# Minibinder variants against an Anopheles RNA methyltransferase

The target is an RNA methyltransferase from Anopheles, possibly a single domain of it: MGESNEQVKHGNYHNYYKFRAEDSIRADILAQHLAALWRSCEPPAGAIHLLDVGCNSGQFTAKVRQIVQQVSKGTPAVCAVGLDIDQELCERGSAEFPDIEFISGNLLEITDREEVKPMDDPIERCMKARNINQFDVICCFSVLMYVHLNGGDAGLRRVLDYLCSKGKFLIIELQSWQKYRDQVRRLKRDAGETYPQYTGLQWRGNGGALEGCITSYVQSNGMELVAESAEKTEFDRQLIFFKNKRTI

The starting design is a minibinder of 68 residues: MIKLTFDEVFELLKENFLKKYEEEFYEDVREELELDYGSDDEEDFKKYYAEELYYLMKDYAEHNGLSF

Folding the sequences together gives this model.
């Protein structure tokens, strides 16, 4: 009936699509902005590589793949990879979308420099197998709040450093500070647990303060903010588009 | 989604959460008021508590297949 403690803690809802309409507004916003950003760009010589961080069971990952295919005029193959901490969701994704690779992994653990070597990083293994140094698009839709609550400001910075180093475009949908408060209370109510890092967070606050901390940090990491959607998604959130200034 | 009245959702929240955690919820809301708004004023607290209770009810309802 309810979600497990780990599902609540990391926002991994096994019945997400059972109770929700499709994410058509987010998809439309994404398509419109990518089309505009890529209108004058030449297509990549090879396939387009996409990483969807926090992919759940892959329904929106497949939609993003379709959007990228359409925007790129259908010429290059689009190779999608979904990353989710929940192994069961990744297994469901693999069964439903066999042409998309799903990887179970926790970015907080992956980016802990003392514990992870390149061959122990499943994303690095995936990139090596595909002979790429960079994803063309990395998506983080409503997932960074869980990284932030579980890993604190430092953990979020490590994950942002990692993502900025691995993507040509980074597309983010950020949860507001109110959603952080909602999540903290949900974890306590449904699981009897807390986020130890929460009260010590320095990146916080309503009125865009939290979002400003995150977007400023991403820009300090060699990313250029190239678009913010005027329209909000079904989750009442903007999509924010970054392009890496560095050619890799 | 099952539509209930506000009072029906509140009774469910009370039975399944607040009877056990209400004092802790009070303390959390006070701390958040100080951390996020810099206030320890009682009138600010009353307003803020009502708002946070409403958000708690909305979150509970959504995660249990209810609306109000």

The site is largely helical and positively charged, with target Arg181, Arg185, Arg186, Lys188 and Arg189 in helix and Tyr13, Arg204 and Asn206 in loops. Two binder helices lie against it.

Every structure here is predicted, and every binding outcome is computed from those models rather than measured. Each design makes replacements in the working design, the best binder so far.

## Asp59 to Leu

Q: Asp59, in the binder's second helix, forms salt bridges with target Arg186 and Arg189. Will Leu let the binder engage the target more strongly?

A: No, less strongly, by prediction. No reliable binding arrangement emerges, plausibly because leucine cannot pair with either arginine. Asp59 stays.

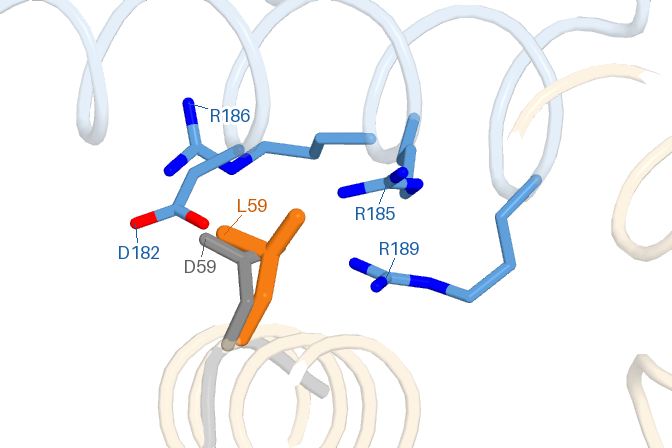
Asp59 to Leu overlaid on the earlier pose, with the old side chain gray, the new one orange, and target Asp182, Arg185, Arg186 and Arg189 blue. In every panel, a dashed line is a polar contact in that particular model; only those that persist from model to model count as bonds in the text.

## Phe17 to Ser and Asp59 to Gln

Q: Phe17, in the binder's first helix, rests against target Arg189, while Asp59 pairs with target Arg186 and Arg189. Do Ser17 and Gln59 make a weaker binder?

A: Yes, a weaker binder is predicted, and its placement is uncertain. Lost packing, lost charge or both could be responsible. Neither replacement is kept.

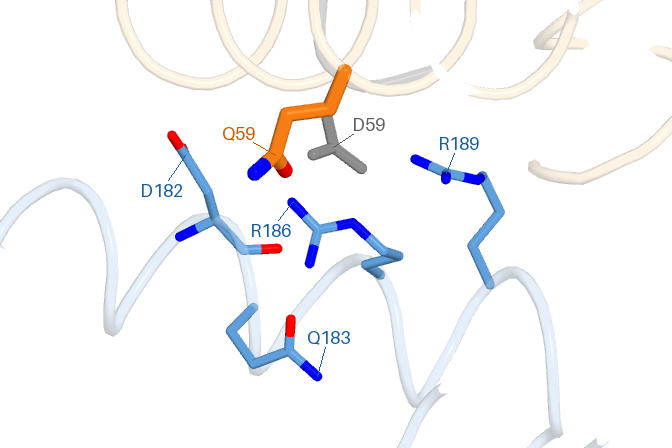
Asp59 to Gln overlaid on the earlier pose, near target Asp182, Gln183, Arg186 and Arg189.

## Leu13 to Gln and Phe17 to Asp

Q: In the first helix, Leu13 has no consistent target contact and Phe17 meets target Arg189. Would Gln13 and Asp17 help or hurt the interaction?

A: Hurt, according to the prediction, which cannot place the binder reliably. Swapping hydrophobic residues for polar ones may disturb the binder's own packing. Both are dropped.

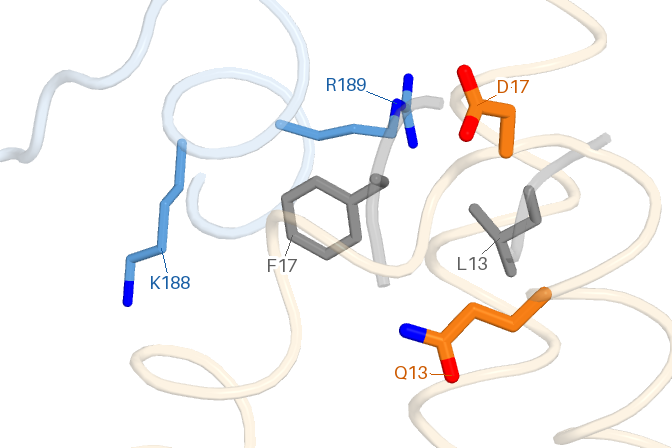
Leu13 to Gln and Phe17 to Asp overlaid on the earlier pose, beside target Lys188 and Arg189.

## Tyr48 to Asp and His63 to Lys

Q: In the second helix, Tyr48 hydrogen-bonds to target Arg181, and His63 lies against target Tyr13 and Arg186, hydrogen-bonding to the latter. Will Asp48 and Lys63 strengthen binding?

A: No, predicted binding weakens, with no dependable pose. Lysine may be repelled by target Arg186, or either lost ring may matter. Neither replacement stays.

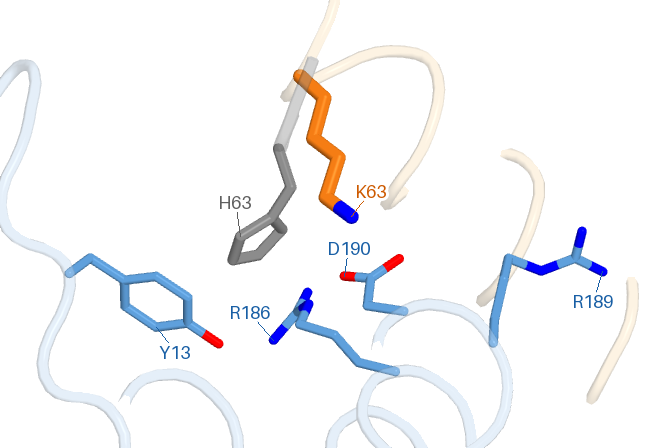
His63 to Lys, with target Tyr13, Arg186, Arg189 and Asp190.

## Glu32 to Trp and Tyr55 to Thr

Q: First-helix Glu32 touches target Arg181 and forms a salt bridge with target Arg185; second-helix Tyr55 rests on target Gln178. Do Trp32 and Thr55 weaken the binder?

A: Yes, it is predicted to be weaker, and its position is unresolved. Tryptophan exchanges charge for bulk and threonine offers less packing surface, so either could contribute. Both are dropped.

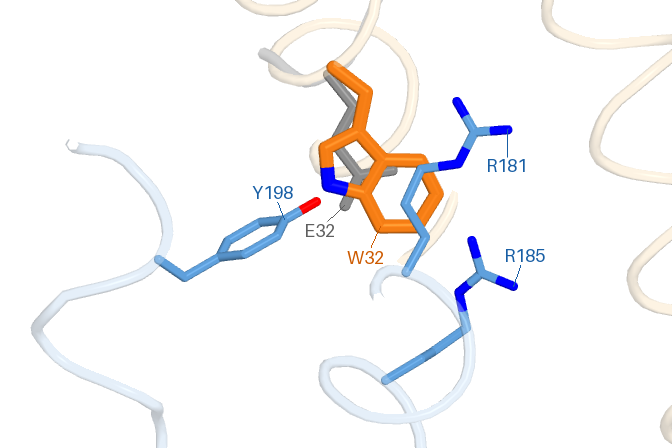
Glu32 to Trp, with target Arg181, Arg185 and Tyr198.

## Glu32 to Asp and Glu52 to Gln

Q: Glu32 contacts target Arg181 and Arg185, and second-helix Glu52 forms salt bridges with both. Would Asp32 and Gln52 help or hurt?

A: Help, by a large predicted margin. Asp32 keeps the earlier contacts and adds a hydrogen bond to target Tyr198, while Gln52 hydrogen-bonds to target Gln178 and Arg185. Binder Leu35 gains contact with target Thr199, and binder Tyr60 loses target Arg189.

A shorter acid and a neutral amide may fit these arginines better than two glutamates, though neither replacement can take the credit alone. This becomes the working design.

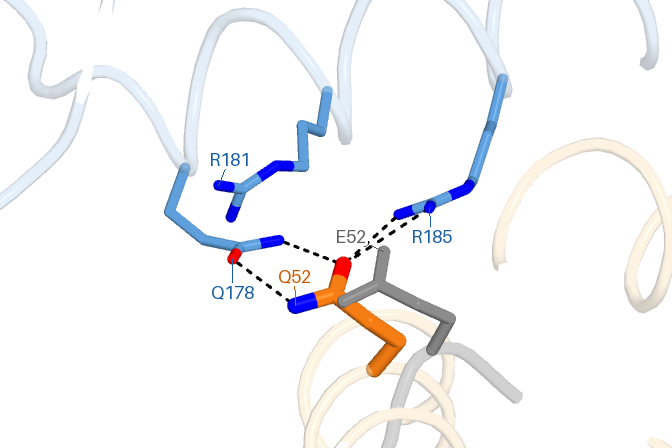
Glu52 to Gln, with target Gln178, Arg181 and Arg185.

## Gln52 to Asn

Q: Gln52 hydrogen-bonds to target Gln178 and Arg185. Will Asn let the binder engage more strongly?

A: No, far less strongly in the prediction, which finds no convincing pose. Asparagine carries the same amide on a chain one carbon shorter, so reach probably matters. Gln52 stays.

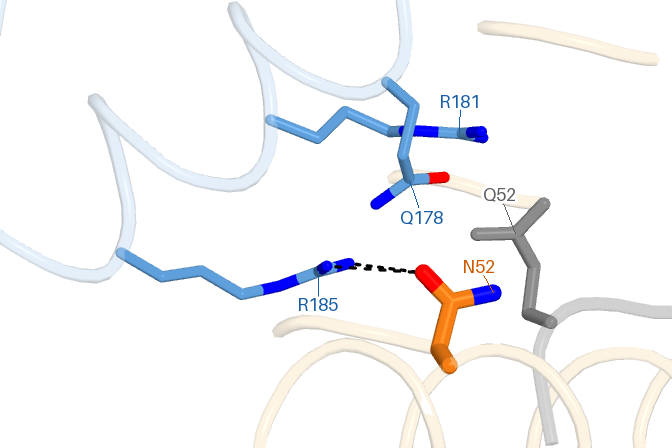
Gln52 to Asn, with target Gln178, Arg181 and Arg185.

## Phe25 to Glu

Q: Phe25, in the first helix, lies against target Arg185. Does Glu make this a weaker binder?

A: Yes, a far weaker one by prediction, with no reliable placement. Although an acid could pair with arginine, this position seems to need a ring's packing surface. Phe25 stays.

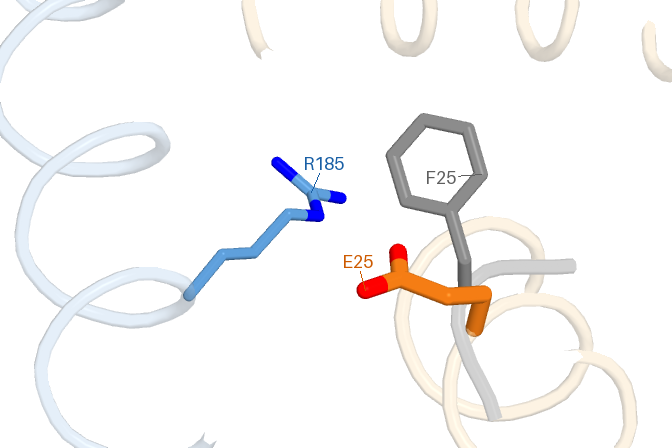
Phe25 to Glu, with target Arg185.

## Tyr21 to Asn and Asp36 to Glu

Q: In the first helix, Tyr21 grazes target Arg189. Asp36 packs against and hydrogen-bonds to target Trp177, and forms salt bridges with target Arg181 and Arg204. Would Asn21 and Glu36 help or hurt?

A: Hurt, greatly, in the prediction, and the pose is uncertain. The longer acid may not fit that network, but losing the tyrosine ring could also matter. Neither is kept.

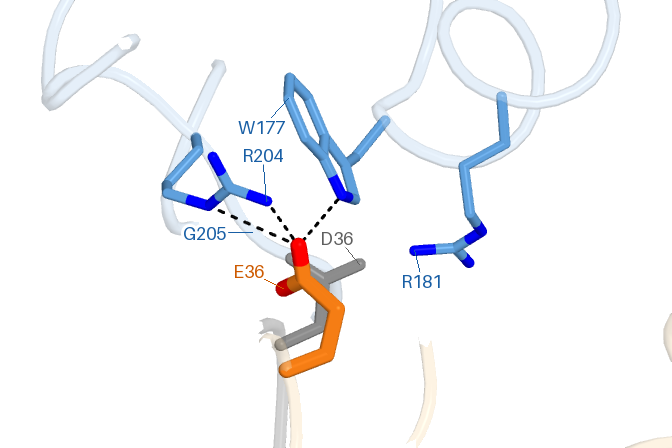
Asp36 to Glu, with target Trp177, Arg181, Arg204 and Gly205.

## Phe25 to Asp and Asp59 to Tyr

Q: Phe25 touches target Arg185. Asp59 pairs with target Arg186 and Arg189, close to the like charge of target Asp182. Will Asp25 and Tyr59 strengthen engagement?

A: No, predicted engagement is much weaker, without a trustworthy pose. Any relief of repulsion is probably outweighed by lost packing or salt bridges. Both are dropped.

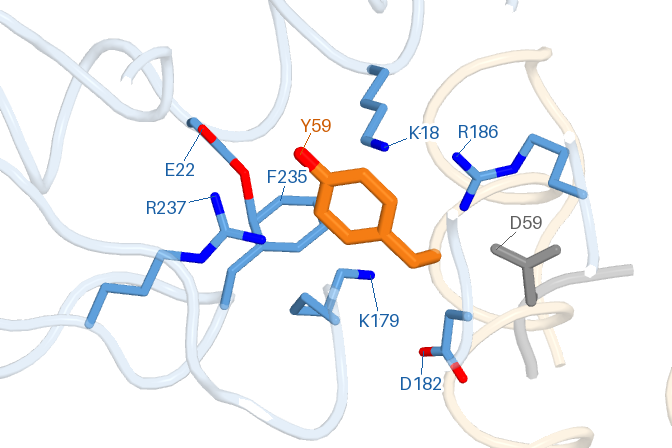
Asp59 to Tyr overlaid on the earlier pose, among target residues including Lys179, Asp182 and Arg186.

## Asp32 to Lys and Tyr37 to Gln

Q: Asp32 contacts target Arg181, Arg185 and Tyr198, and first-helix Tyr37 hydrogen-bonds to target Asn206. Do Lys32 and Gln37 weaken the binder?

A: Yes, predicted binding is far weaker, and the arrangement is unresolved. Lysine beside the arginines probably causes repulsion, though the effect of Gln37 cannot be separated. Neither stays.

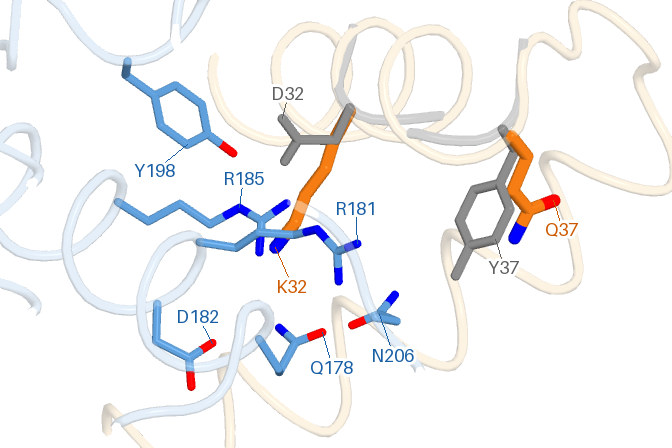
Asp32 to Lys and Tyr37 to Gln overlaid on the earlier pose, near target Arg181, Arg185, Tyr198 and Asn206.

## Asp32 to Ser

Q: Asp32 touches target Arg181, pairs with target Arg185 and hydrogen-bonds to target Tyr198. Would Ser help or hurt?

A: Hurt, by prediction. Ser32 only hydrogen-bonds to target Arg181, and the binder shifts. Its Asp28 switches from target Lys188 to Arg185, its Glu24 and Leu35 lose packing, and its Tyr21 and Gln52 gain contacts with target Lys188 and Arg181, respectively. Asp32 seems to hold the alignment, and it stays.

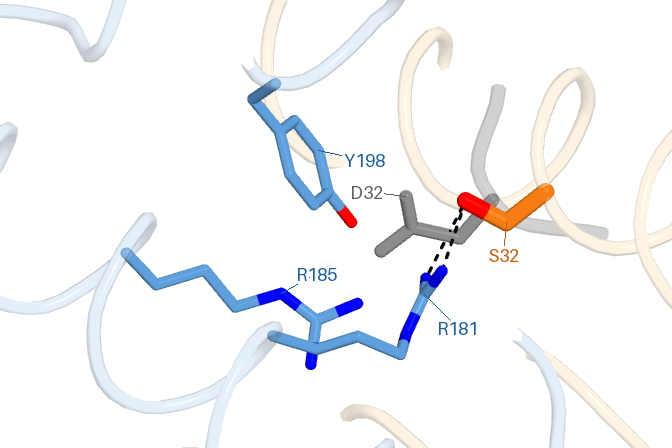
Asp32 to Ser, with target Arg181, Arg185 and Tyr198.

## Tyr48 to Phe

Q: Tyr48 hydrogen-bonds to target Arg181. Will Phe let the binder engage more strongly?

A: Yes, more strongly, by prediction. Phe48 packs against target Arg181 instead. The hydroxyl may be unnecessary because that arginine already pairs with binder Asp36. Phe48 joins the working design.

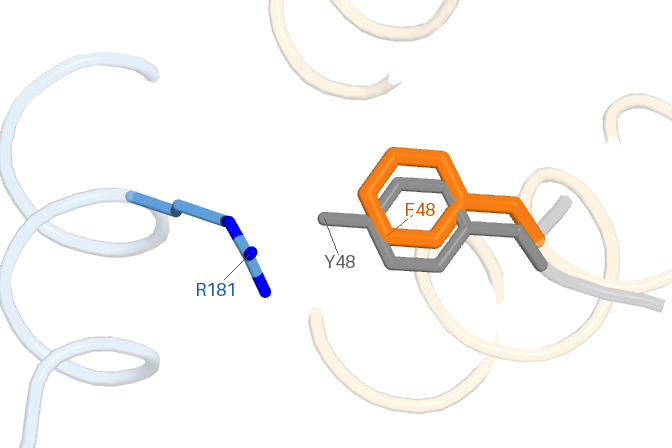
Tyr48 to Phe, with target Arg181.

## Phe17 to Pro and Phe25 to Trp

Q: Phe17 rests on target Arg189, and Phe25 on target Arg185. Do Pro17 and Trp25 make a weaker binder?

A: Yes, a weaker one is predicted. Trp25 still meets target Arg185, while Pro17 has no lasting target contact. Proline may distort the helix, or the larger ring may fit less well. Both are dropped.

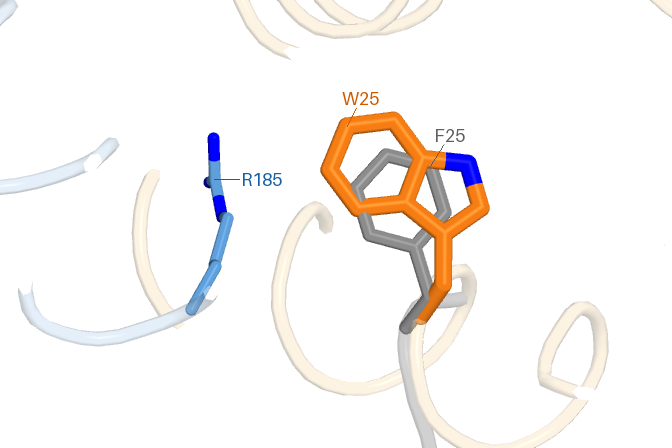
Phe25 to Trp, with target Arg185.

## Phe17 to Val and Glu34 to Lys

Q: Phe17 lies against target Arg189, while Glu34, also in the first helix, has no consistent target contact. Would Val17 and Lys34 help or hurt?

A: Help, according to the prediction. Val17 only brushes target Arg189, and Lys34 finds no steady partner on the target. Binder Asp28 gains packing with target Arg185, and binder Leu35 with target Tyr198 and Arg204, while binder Asp59 loses its salt bridge to target Arg189.

The new residues' own contacts do not explain the gain; the binder may settle differently. Both join the working design.

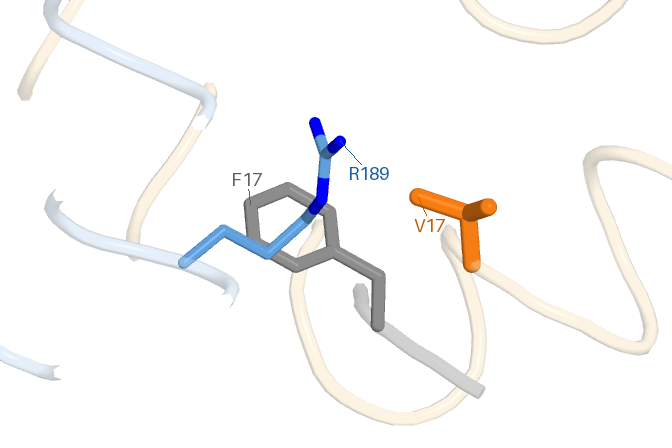
Phe17 to Val, with target Arg189.

## Glu62 to Asp

Q: In the working design, second-helix Glu62 hydrogen-bonds to target Tyr16 and forms salt bridges with target Arg20 and Lys179. Will Asp make it engage more strongly?

A: No, about as strongly, by prediction. Asp62 keeps only the bridge to target Lys179, suggesting that the other contacts add little. Glu62 stays.

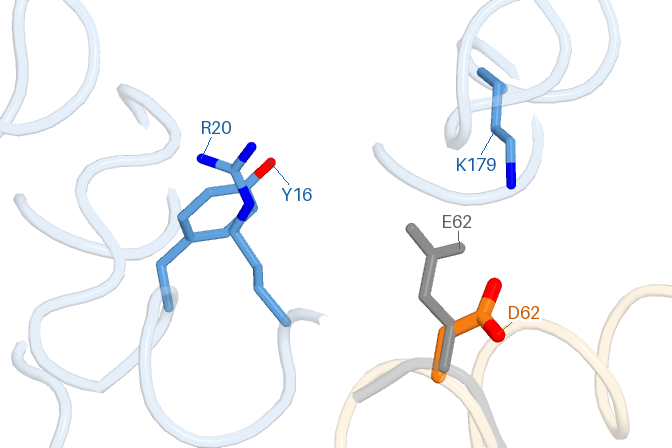
Glu62 to Asp, with target Tyr16, Arg20 and Lys179.

## Glu24 to Gln and Glu62 to Arg

Q: First-helix Glu24 packs and pairs with target Lys188, and Glu62 contacts target Tyr16, Arg20 and Lys179. Do Gln24 and Arg62 weaken the binder?

A: Not weaker, just about equivalent in the prediction. Gln24 still touches target Lys188. Arg62 rests on target Phe235, near the like charges of target Lys179 and Arg237, and binder Asp59 loses packing with target Asp182. The salt bridges may be dispensable, or new packing may offset their loss. Neither replacement is kept.

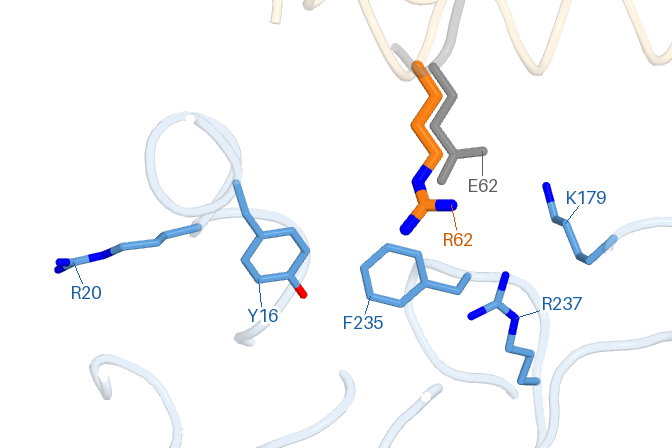
Glu62 to Arg, with target Tyr16, Arg20, Lys179, Phe235 and Arg237.

## Glu24 to Gln and Gly65 to Met

Q: Glu24 pairs with target Lys188, and Gly65, in a binder loop, skims target Phe19. Would Gln24 and Met65 help or hurt?

A: Neither, really, by prediction. Gln24 keeps the packing without the salt bridge, and Met65 lies against target Phe19. The effects may be small or may cancel. The working design is unchanged.

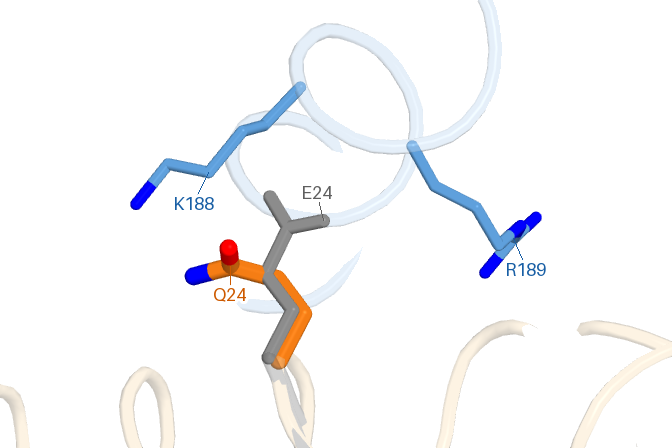
Glu24 to Gln, with target Lys188 and Arg189.

## The final design

The best design overall is: MIKLTFDEVFELLKENVLKKYEEEFYEDVREDLKLDYGSDDEEDFKKFYAEQLYYLMKDYAEHNGLSF

It carries Phe17 to Val, Glu32 to Asp, Glu34 to Lys, Tyr48 to Phe and Glu52 to Gln. Its predicted binding is far better than that of the start, and its interface is modelled with confidence.

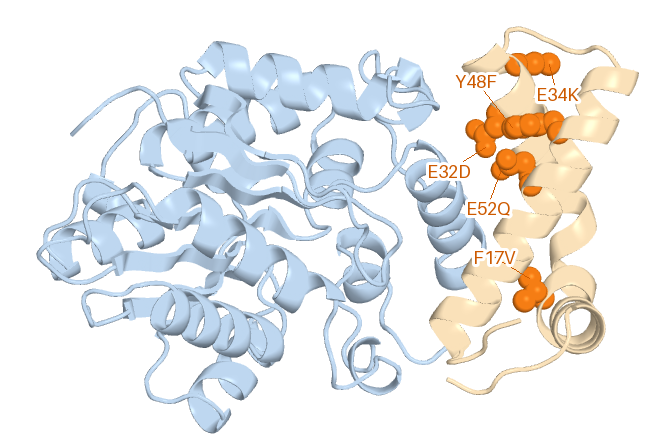
The final complex, with the target pale blue, the binder pale orange and side chains that differ from the start as orange spheres.

## What this target wants

The predictions favor precisely placed acids and nonpolar packing around target Arg181 and Arg185. Single replacements give the clearest evidence: on the binder, Asp is preferred to Ser at 32, Gln to Asn at 52, Phe to Glu at 25, and Phe to Tyr at 48. Asp is also preferred to Leu at 59, facing target Arg186.

The favored interface also uses binder Leu35, Tyr55 and His63 for packing, Asp36 for salt bridges and Tyr37 for hydrogen bonds, though none is tested alone. Val17 and Lys34 are favored as a pair, and binder positions 24, 62 and 65 appear tolerant.

The predictions argue against an acid at binder position 25, a shorter amide at 52, and losing the acid at 32 or 59. Paired replacements also suggest caution with Lys or Trp at 32, Glu at 36, and proline or polar residues at 17. Even on this positive surface, the predictions favor fit and reach over simply adding negative charge.